Side-chain preferences of a nanobody modelled against lysophospholipase-like protein 1

The starting design was a nanobody (VHH) that sat against lysophospholipase-like protein 1 with all three complementarity-determining regions (CDRs) and part of its framework. All structures and outcomes described here were computed rather than measured, with the effect of each edit judged from how a predicted interface was rated.

Target sequence: MAAVPSAVHLPRCVVSPTGRHSASLIFLHGSGHSGQGQREWIKHVLNQDLTFQHIKIIYPTAPSRPYTPLKGGLSNVWFDRFKISMDCPEHLESIDSMCQVLSGLIDEEVKTGIQKSRILIGGFSMGGCMAMHLAYRSHPDVAGVFVLSGFLNKASVVYQDLQQGGRMLPELFQCHGSADNLVLHAWGKETNSKLKSLGVSTTFHSLPNLNHELNKTELEKLKSWILTRLPGETDGQSE

Starting nanobody sequence: EVQLVESGGGVVQPGGSLRLSCVASRIIFSTFQFAWYRQTPGNQRDWLATINYNDETSYADSVKGRFTVSRDNAKNTVYLQMNSLRPEDTALYYCRDSLLGYWGQGTLVTVSS

Structure prediction before any mutation:
């Protein structure tokens, strides 16, 4: 019932660049998780933090809120939903409220001197869904969007907003496990195909035998793509 | 693969107490949210209680004040302390991780005189 105020400052876990900070990445966790949990999960899968010479990685934690799939029980979620399915309406009030909160995080990075064209937004599961709303509806000038095991509802307002066409949109990197029994692979594939039909430059990686989880292959592909979207500073010749 | 194993069920008289345990393996336990559910024959699983990574808890009205969820991160274990048990608490009890959606096999609680 209670909306998250737009002035909320979310707790976050940060992995600093090993050298000069010239780009940033916001990684949104899945339902019931946390920023520290997302970082630790990635570290477990890779046997080291996801880290870069020039990219700061920010893992915010979603607020604790009543969650309809838990009959109003509290969970750390970016937004509420009626059920985990493509075939129901979005809970727009909570999505829009969280877009405002997360836009504040982006604005903080810009104030420190990082251009939006040097910020990536993405996430796992509902964090990926939140990232697509944030980027395509509110911040189309970010460097790109990544989605790991996520989807948009068939009637998503993201699609309505994109139907106007005629502008450059951030590239989408998407991965999805073929064995995912919680968020069906077909839901991720349909989301990717629909966004492609609306003008988004997309990549979709189907990961064989992967459930609703992360693996090393996926994270290595993500790491490579991140470097393509946020290259390191060039010596003397670019500035 | 992730495994959740419940234990501690049994037969108890009305008004009695039981403590259920759920041991989680192959996940980074301390970062995850867990929930307890129960199921009677012919019905869907009912949510009972949730515990967050930071020990914040919530409860269904039917068990509030009688049941307490807790966690021990060193043992990768979630507990459900059940007090003032009633015959209607007879059910198969499950734990579930909220992020990945895995279920345990369940542990049976029977409250009867």
């Amino acid at each position: 019932m209670a909306a998250v105020p737009s002035a909320v400052h979310l707790p976050r876990c940060v992995v600093s660049p090993t050298g000069r900070h010239s780009a940033s990445l916001i990684f949104l966790h899945g339902s019931g998780h946390s920023g520290q949990g997302q970082r630790e999960w990635i570290k477990h899968v890779l046997n080291q933090d996801l880290t870069f010479q020039h990219i700061k990685i920010i893992y915010p934690t979603a607020p604790s809120r009543p969650y309809t799939p838990l009959k109003g029980g509290l969970s750390n979620v970016w937004f509420d939903r009626f059920k985990i399915s493509m075939d129901c309406p979005e809970h727009l009030e909570s999505i829009d409220s969280m877009c405002q909160v997360l836009s504040g995080l982006i604005d903080e990075e810009v104030k420190t001197g990082i251009q939006k064209s040097r910020i990536l937004i993405g996430g796992f599961s509902m964090g990926g869904c939140m990232a697509m709303h944030l980027a395509y509806r509110s911040h189309p000038d970010v460097a790109g969007v990544f989605v790991l095991s996520g989807f948009l509802n068939k009637a998503s307002v993201v699609y309505q907003d994109l139907q106007q066409g005629g502008r450059m949109l951030p590239e989408l990197f998407q991965c999805h496990g073929s064995a995912d029994n919680l968020v069906l692979h077909a839901w991720g594939k349909e989301t990717n195909s629909k966004l492609k039909s609306l003008g988004v430059s997309t990549t979709f990686h189907s990961l064989p035998n992967l459930n609703h989880e992360l693996n090393k292959t996926e994270l290595e592909k993500l790491k490579s793509w991140i470097l393509t979207r946020l290259p390191g500073e060039t010596d003397g010749q670019s500035e | 693969e992730v495994q959740l194993v419940e234990s501690g069920g049994g037969v108890v008289q009305p008004g009695g107490s039981l403590r259920l345990s759920c041991v989680a393996s192959r996940i980074i336990f301390s970062t995850f949210q867990f929930a307890w559910y129960r199921q009677t024959p012919g019905n869907q699983r009912d949510w009972l209680a949730t515990i967050n990574y930071n020990d914040e808890t919530s409860y269904a009205d039917s068990v509030k004040g009688r049941f307490t969820v807790s966690r021990d991160n060193a043992k990768n274990t979630v507990y459900l302390q059940m007090n003032s048990l009633r015959p209607e608490d007879t059910a198969l009890y499950y734990c579930r991780d909220s992020l990945l959606g895995y279920w345990g096999q369940g542990t049976l609680v029977t409250v009867s005189s």

Residues were numbered sequentially along each chain, without an antibody numbering scheme. In CDR1, I28 lay against the target helix bearing W41 and H44, T31 and F32 met the target loop at H33, and Q33 hydrogen-bonded to target S75. In CDR2, N52, E56 and S58 hydrogen-bonded to the target's strands at N76, S64 and the backbone of L74, respectively. Framework D46 formed a salt bridge with target K71, and its neighbour W47 rested on target L70 and G73. In CDR3, L99 reached target G30, H33, W41 and F124, while L100 leaned on the same tryptophan.

The first variant carried L100N and was predicted to bind better than the start. Asparagine kept the contact with target W41 and added a hydrogen bond to the backbone of target H212. Binder Y102 also engaged this loop, touching target N211 and hydrogen-bonding to E213. An amide probably suited a site where backbone polar groups were within reach. This variant became the current lead.

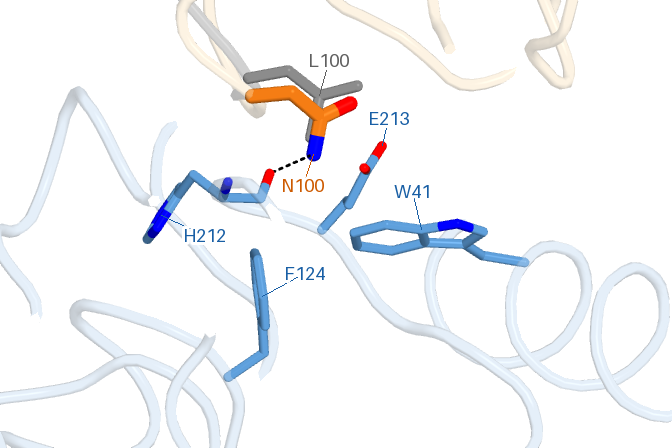
L100N near target W41, F124, H212 and E213, with the old side chain in gray, the new one in orange and target residues in blue. Dashes in these pictures mark polar contacts in a single prediction; the discussion ignores those that don't recur across predictions.

The pair I28V/Y102W left predicted binding about the same. In CDR1, valine stayed on target H44 and exchanged W41 for E40. In CDR3, tryptophan still touched target N211 but lacked the tyrosine's hydrogen bond to E213. The separate effects could not be distinguished, and neither edit was kept.

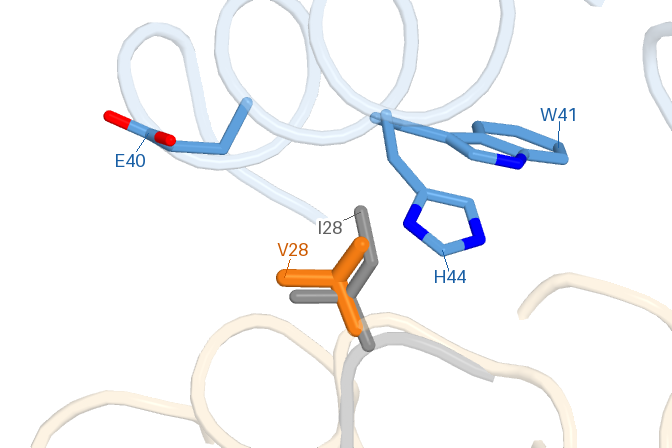
I28V beside target E40, W41 and H44.

With L99V, the modelled interaction got stronger. Valine retained target H33 but withdrew from G30, W41 and F124, while binder I28 shifted from target W41 to E40. An improvement despite lost contacts suggested that leucine had crowded this recess and that a shorter, beta-branched side chain let CDR3 settle more easily. The current lead now carried L99V/L100N.

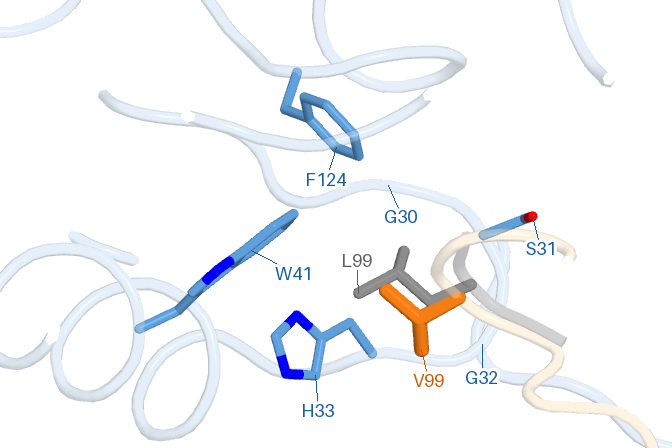
L99V among target G30, S31, G32, H33, W41 and F124.

T31H was predicted to be harmless, though it brought no clear gain. Threonine had hydrogen-bonded to target H33 and touched G37 and E40, whereas histidine bonded to target S34 and lay against Q36 and G37. Binder Q33 gained a backbone hydrogen bond with target G32, and binder Y53 met target T61 and N76. One polar arrangement apparently substituted for another, and the current lead was retained.

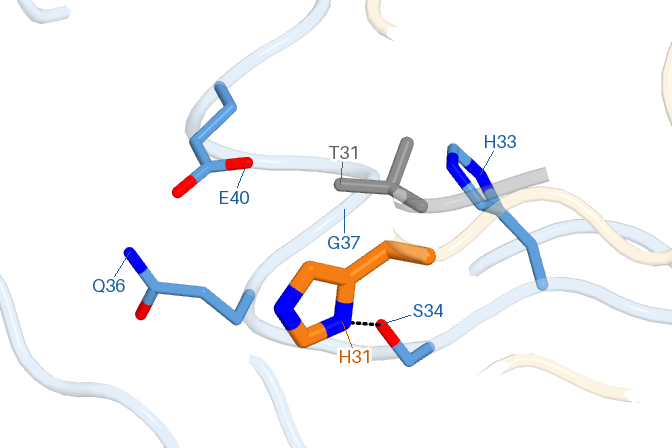
T31H with target H33, S34, Q36, G37 and E40.

The predicted effect of S58E was strongly negative. In CDR2, serine had fitted against target G73 and L74 and hydrogen-bonded to the latter's backbone. The variant could not be placed reliably on the target, so its contacts were unknown. A long, charged side chain was plausibly a poor replacement for a small hydroxyl group so close to a strand.

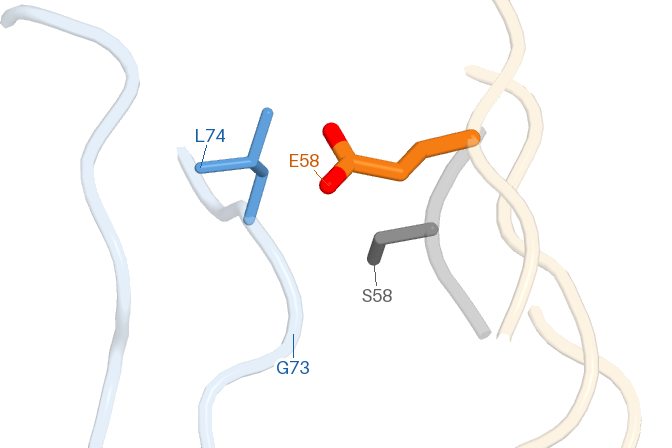
S58E at the site facing target G73 and L74.

The variant E56L/N100L was predicted to bind far worse than the current lead. Binder L56 still touched target L74 but could not hydrogen-bond to S64, and the bond from binder N52 to target N76 also disappeared. Binder L100 contacted target W41, F124 and H212 without the asparagine's backbone hydrogen bond. Nonpolar contact seemed a poor exchange for these polar links, although this variant alone could not apportion the loss.

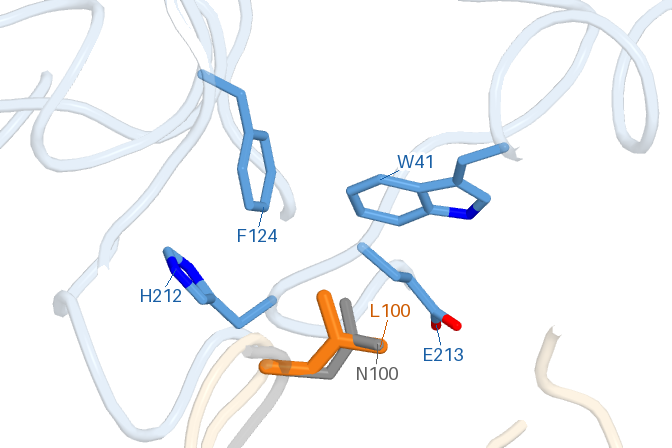
N100L near target W41, F124, H212 and E213.

V99Q made the modelled interaction much weaker. Where valine had touched only target H33, glutamine hydrogen-bonded to that residue and extended to G30, W41 and F124. It thus refilled the space that leucine had occupied, perhaps restoring the crowding and adding the cost of partly burying an amide among aromatic rings.

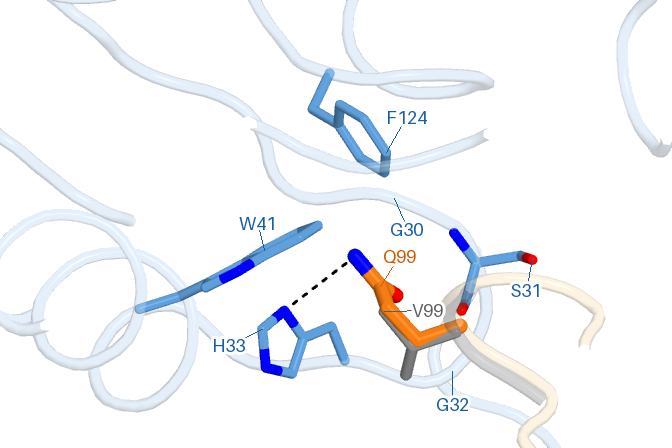
V99Q among target G30, H33, W41 and F124.

At the same position, V99F was predicted to be harmful. The ring went beyond valine's contact with target H33 to reach G30, S31, W41 and F124. Elsewhere, binder D46 lost its salt bridge with target K71, and binder N52 its hydrogen bond to target N76. Bulk in this recess may have displaced the nanobody enough to disturb distant contacts, even with a hydrophobic side chain. Valine stayed.

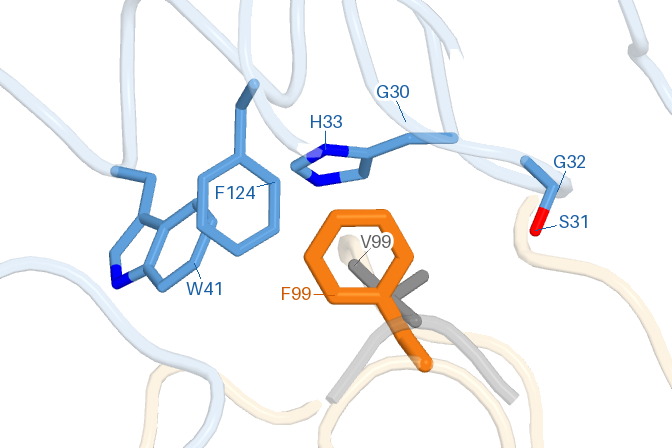
V99F with target G30, S31, H33, W41 and F124.

For G101K, also in CDR3, the predicted effect was large and negative. Glycine had only grazed target L182, whereas lysine lay against it and hydrogen-bonded to target S31. Binder S98 gained a bond to the backbone of target G32, while binder Y102 left target N211. These contacts did not explain the decline. The loop may have needed glycine's small size or backbone freedom.

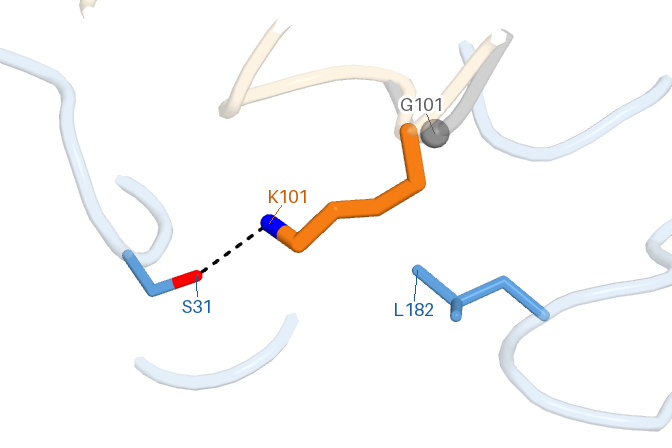
G101K beside target S31 and L182.

A variant carrying S58D was predicted to bind much worse. Aspartate remained against target G73 but lost both the packing and the backbone hydrogen bond at L74, and binder W47 came away from target L70. Since the shorter acid fared badly too, length alone was unlikely to explain the glutamate result. Both introduced a negative charge and removed a hydroxyl able to donate a hydrogen bond.

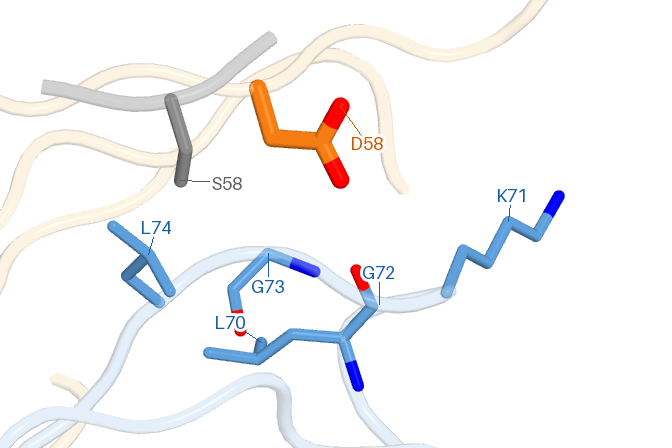
S58D alongside the target segment from L70 to L74.

Together, N100Y/Y102D weakened the modelled interaction greatly. Binder Y100 touched target W41 and E213 but made no bond to the H212 backbone. Binder D102 gave up target N211 and E213 and merely brushed N181. The pair therefore removed the hydrogen bonds from CDR3 to this target loop, a likely cause that could not be assigned to either edit alone.

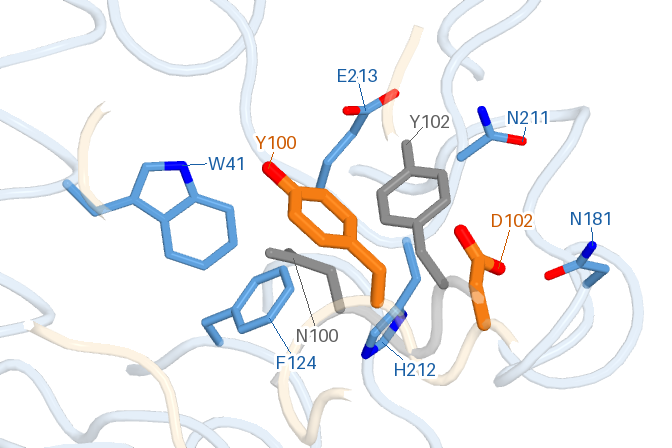
N100Y/Y102D with target W41, N181, N211, H212 and E213.

The combination F32I/S58E was predicted to be very harmful. Binder F32 had rested on target H33, and binder S58 on target G73 and L74, but no dependable arrangement emerged for the variant. S58E had done much the same by itself, so nothing could be concluded about F32I.

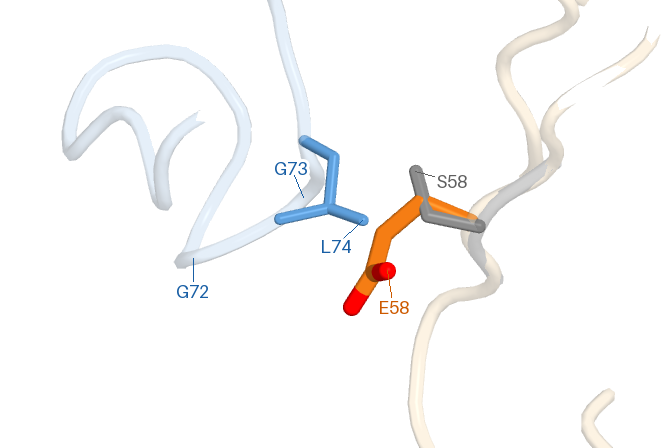
S58E near target G72, G73 and L74, with the variant superimposed on the earlier design's pose.

On its own, N100L was predicted to bind worse than the current lead. Leucine touched target W41 and F124, but the hydrogen bond to the H212 backbone was lost, as was the contact of binder Y102 with target N211. This reversal supported the value of asparagine here. The decline was smaller than with E56L/N100L, implying that E56L had added a penalty in that pair.

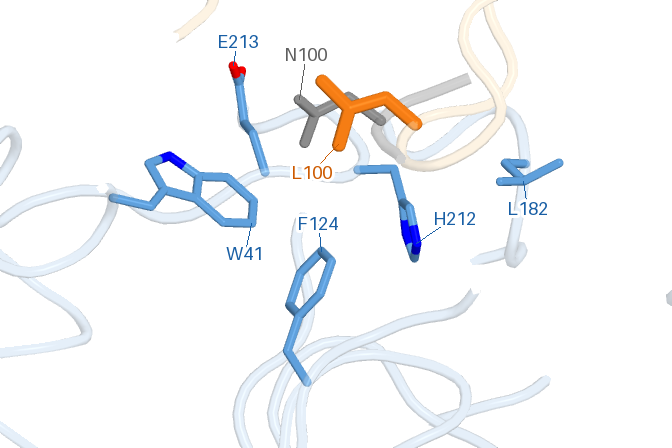
N100L among target W41, F124, L182, H212 and E213.

The predicted effect of V99T was neutral. Threonine kept the contact with target H33 and hydrogen-bonded to the backbone of target S31, while binder N100 lost its bond to target H212. Because threonine closely resembles valine in shape, the result suggested that compactness mattered more here than strict hydrophobicity. The current lead was unchanged.

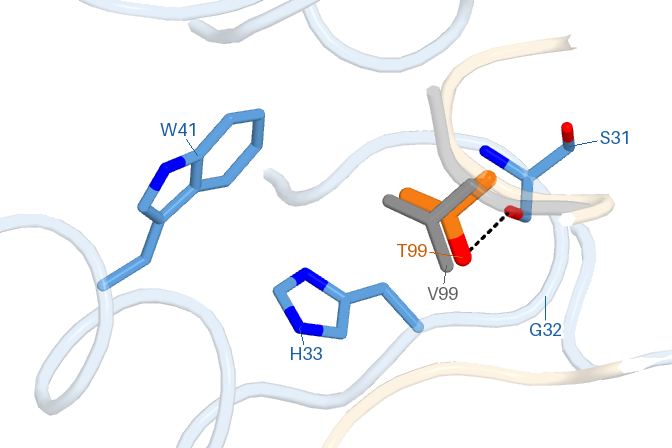
V99T beside target S31, G32, H33 and W41.

In CDR1, I28L/S30R was predicted to be helpful. Serine had made no lasting contact, whereas arginine formed a salt bridge with target E40. Leucine kept position 28 against E40 and exchanged target H44 for W41, while binder I27 took up H44. Binder N100 no longer touched target W41, but binder V99 and Y102 gained packing against target G32 and E213, respectively. Charge pairing and repacking along the helix could both have contributed, since neither edit was tried alone. Both were carried forward.

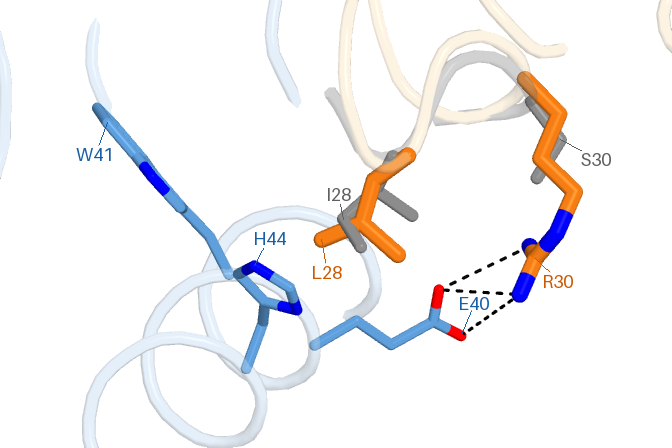
I28L/S30R against target E40, W41 and H44.

The best design overall was therefore I28L/S30R/L99V/L100N, which was predicted to bind far better than the start. Its confidently modelled interface preserved the original CDR2 and framework contacts and also included a salt bridge from binder R26 to target E213.

Final nanobody sequence: EVQLVESGGGVVQPGGSLRLSCVASRILFRTFQFAWYRQTPGNQRDWLATINYNDETSYADSVKGRFTVSRDNAKNTVYLQMNSLRPEDTALYYCRDSVNGYWGQGTLVTVSS

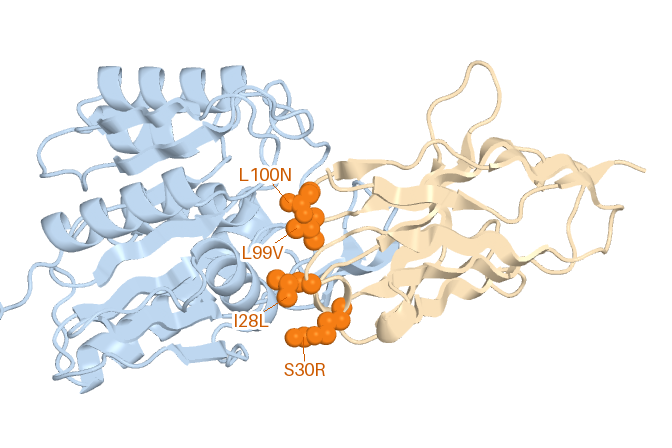
The final complex, with the target in pale blue, the binder in pale orange and side chains that differ from the start as orange spheres.

Taken together, the predictions favored a binder with well-placed polar groups and little bulk at the centre of CDR3. Position 99, facing target H33, was best served by a compact, beta-branched valine or threonine. Asparagine was preferred at 100, where it reached the target H212 backbone, and glycine was preferred to lysine at 101. An aromatic residue at 102 maintained contact with target N211. Along the target helix, the favored combination was leucine at 28 against W41 with arginine at 30 opposite E40, while binder position 31 accepted threonine or histidine.

Against the target's strands, the predictions favored keeping serine at 58 and probably glutamate at 56. Binder Q33, D46, W47 and N52 also supported this side of the interface, although they were never varied. The changes to avoid were acids at 58, longer or bulkier side chains at 99, lysine at 101, and replacement of the hydrogen-bonding asparagine at 100 with leucine, even where such edits appeared to touch more of the target.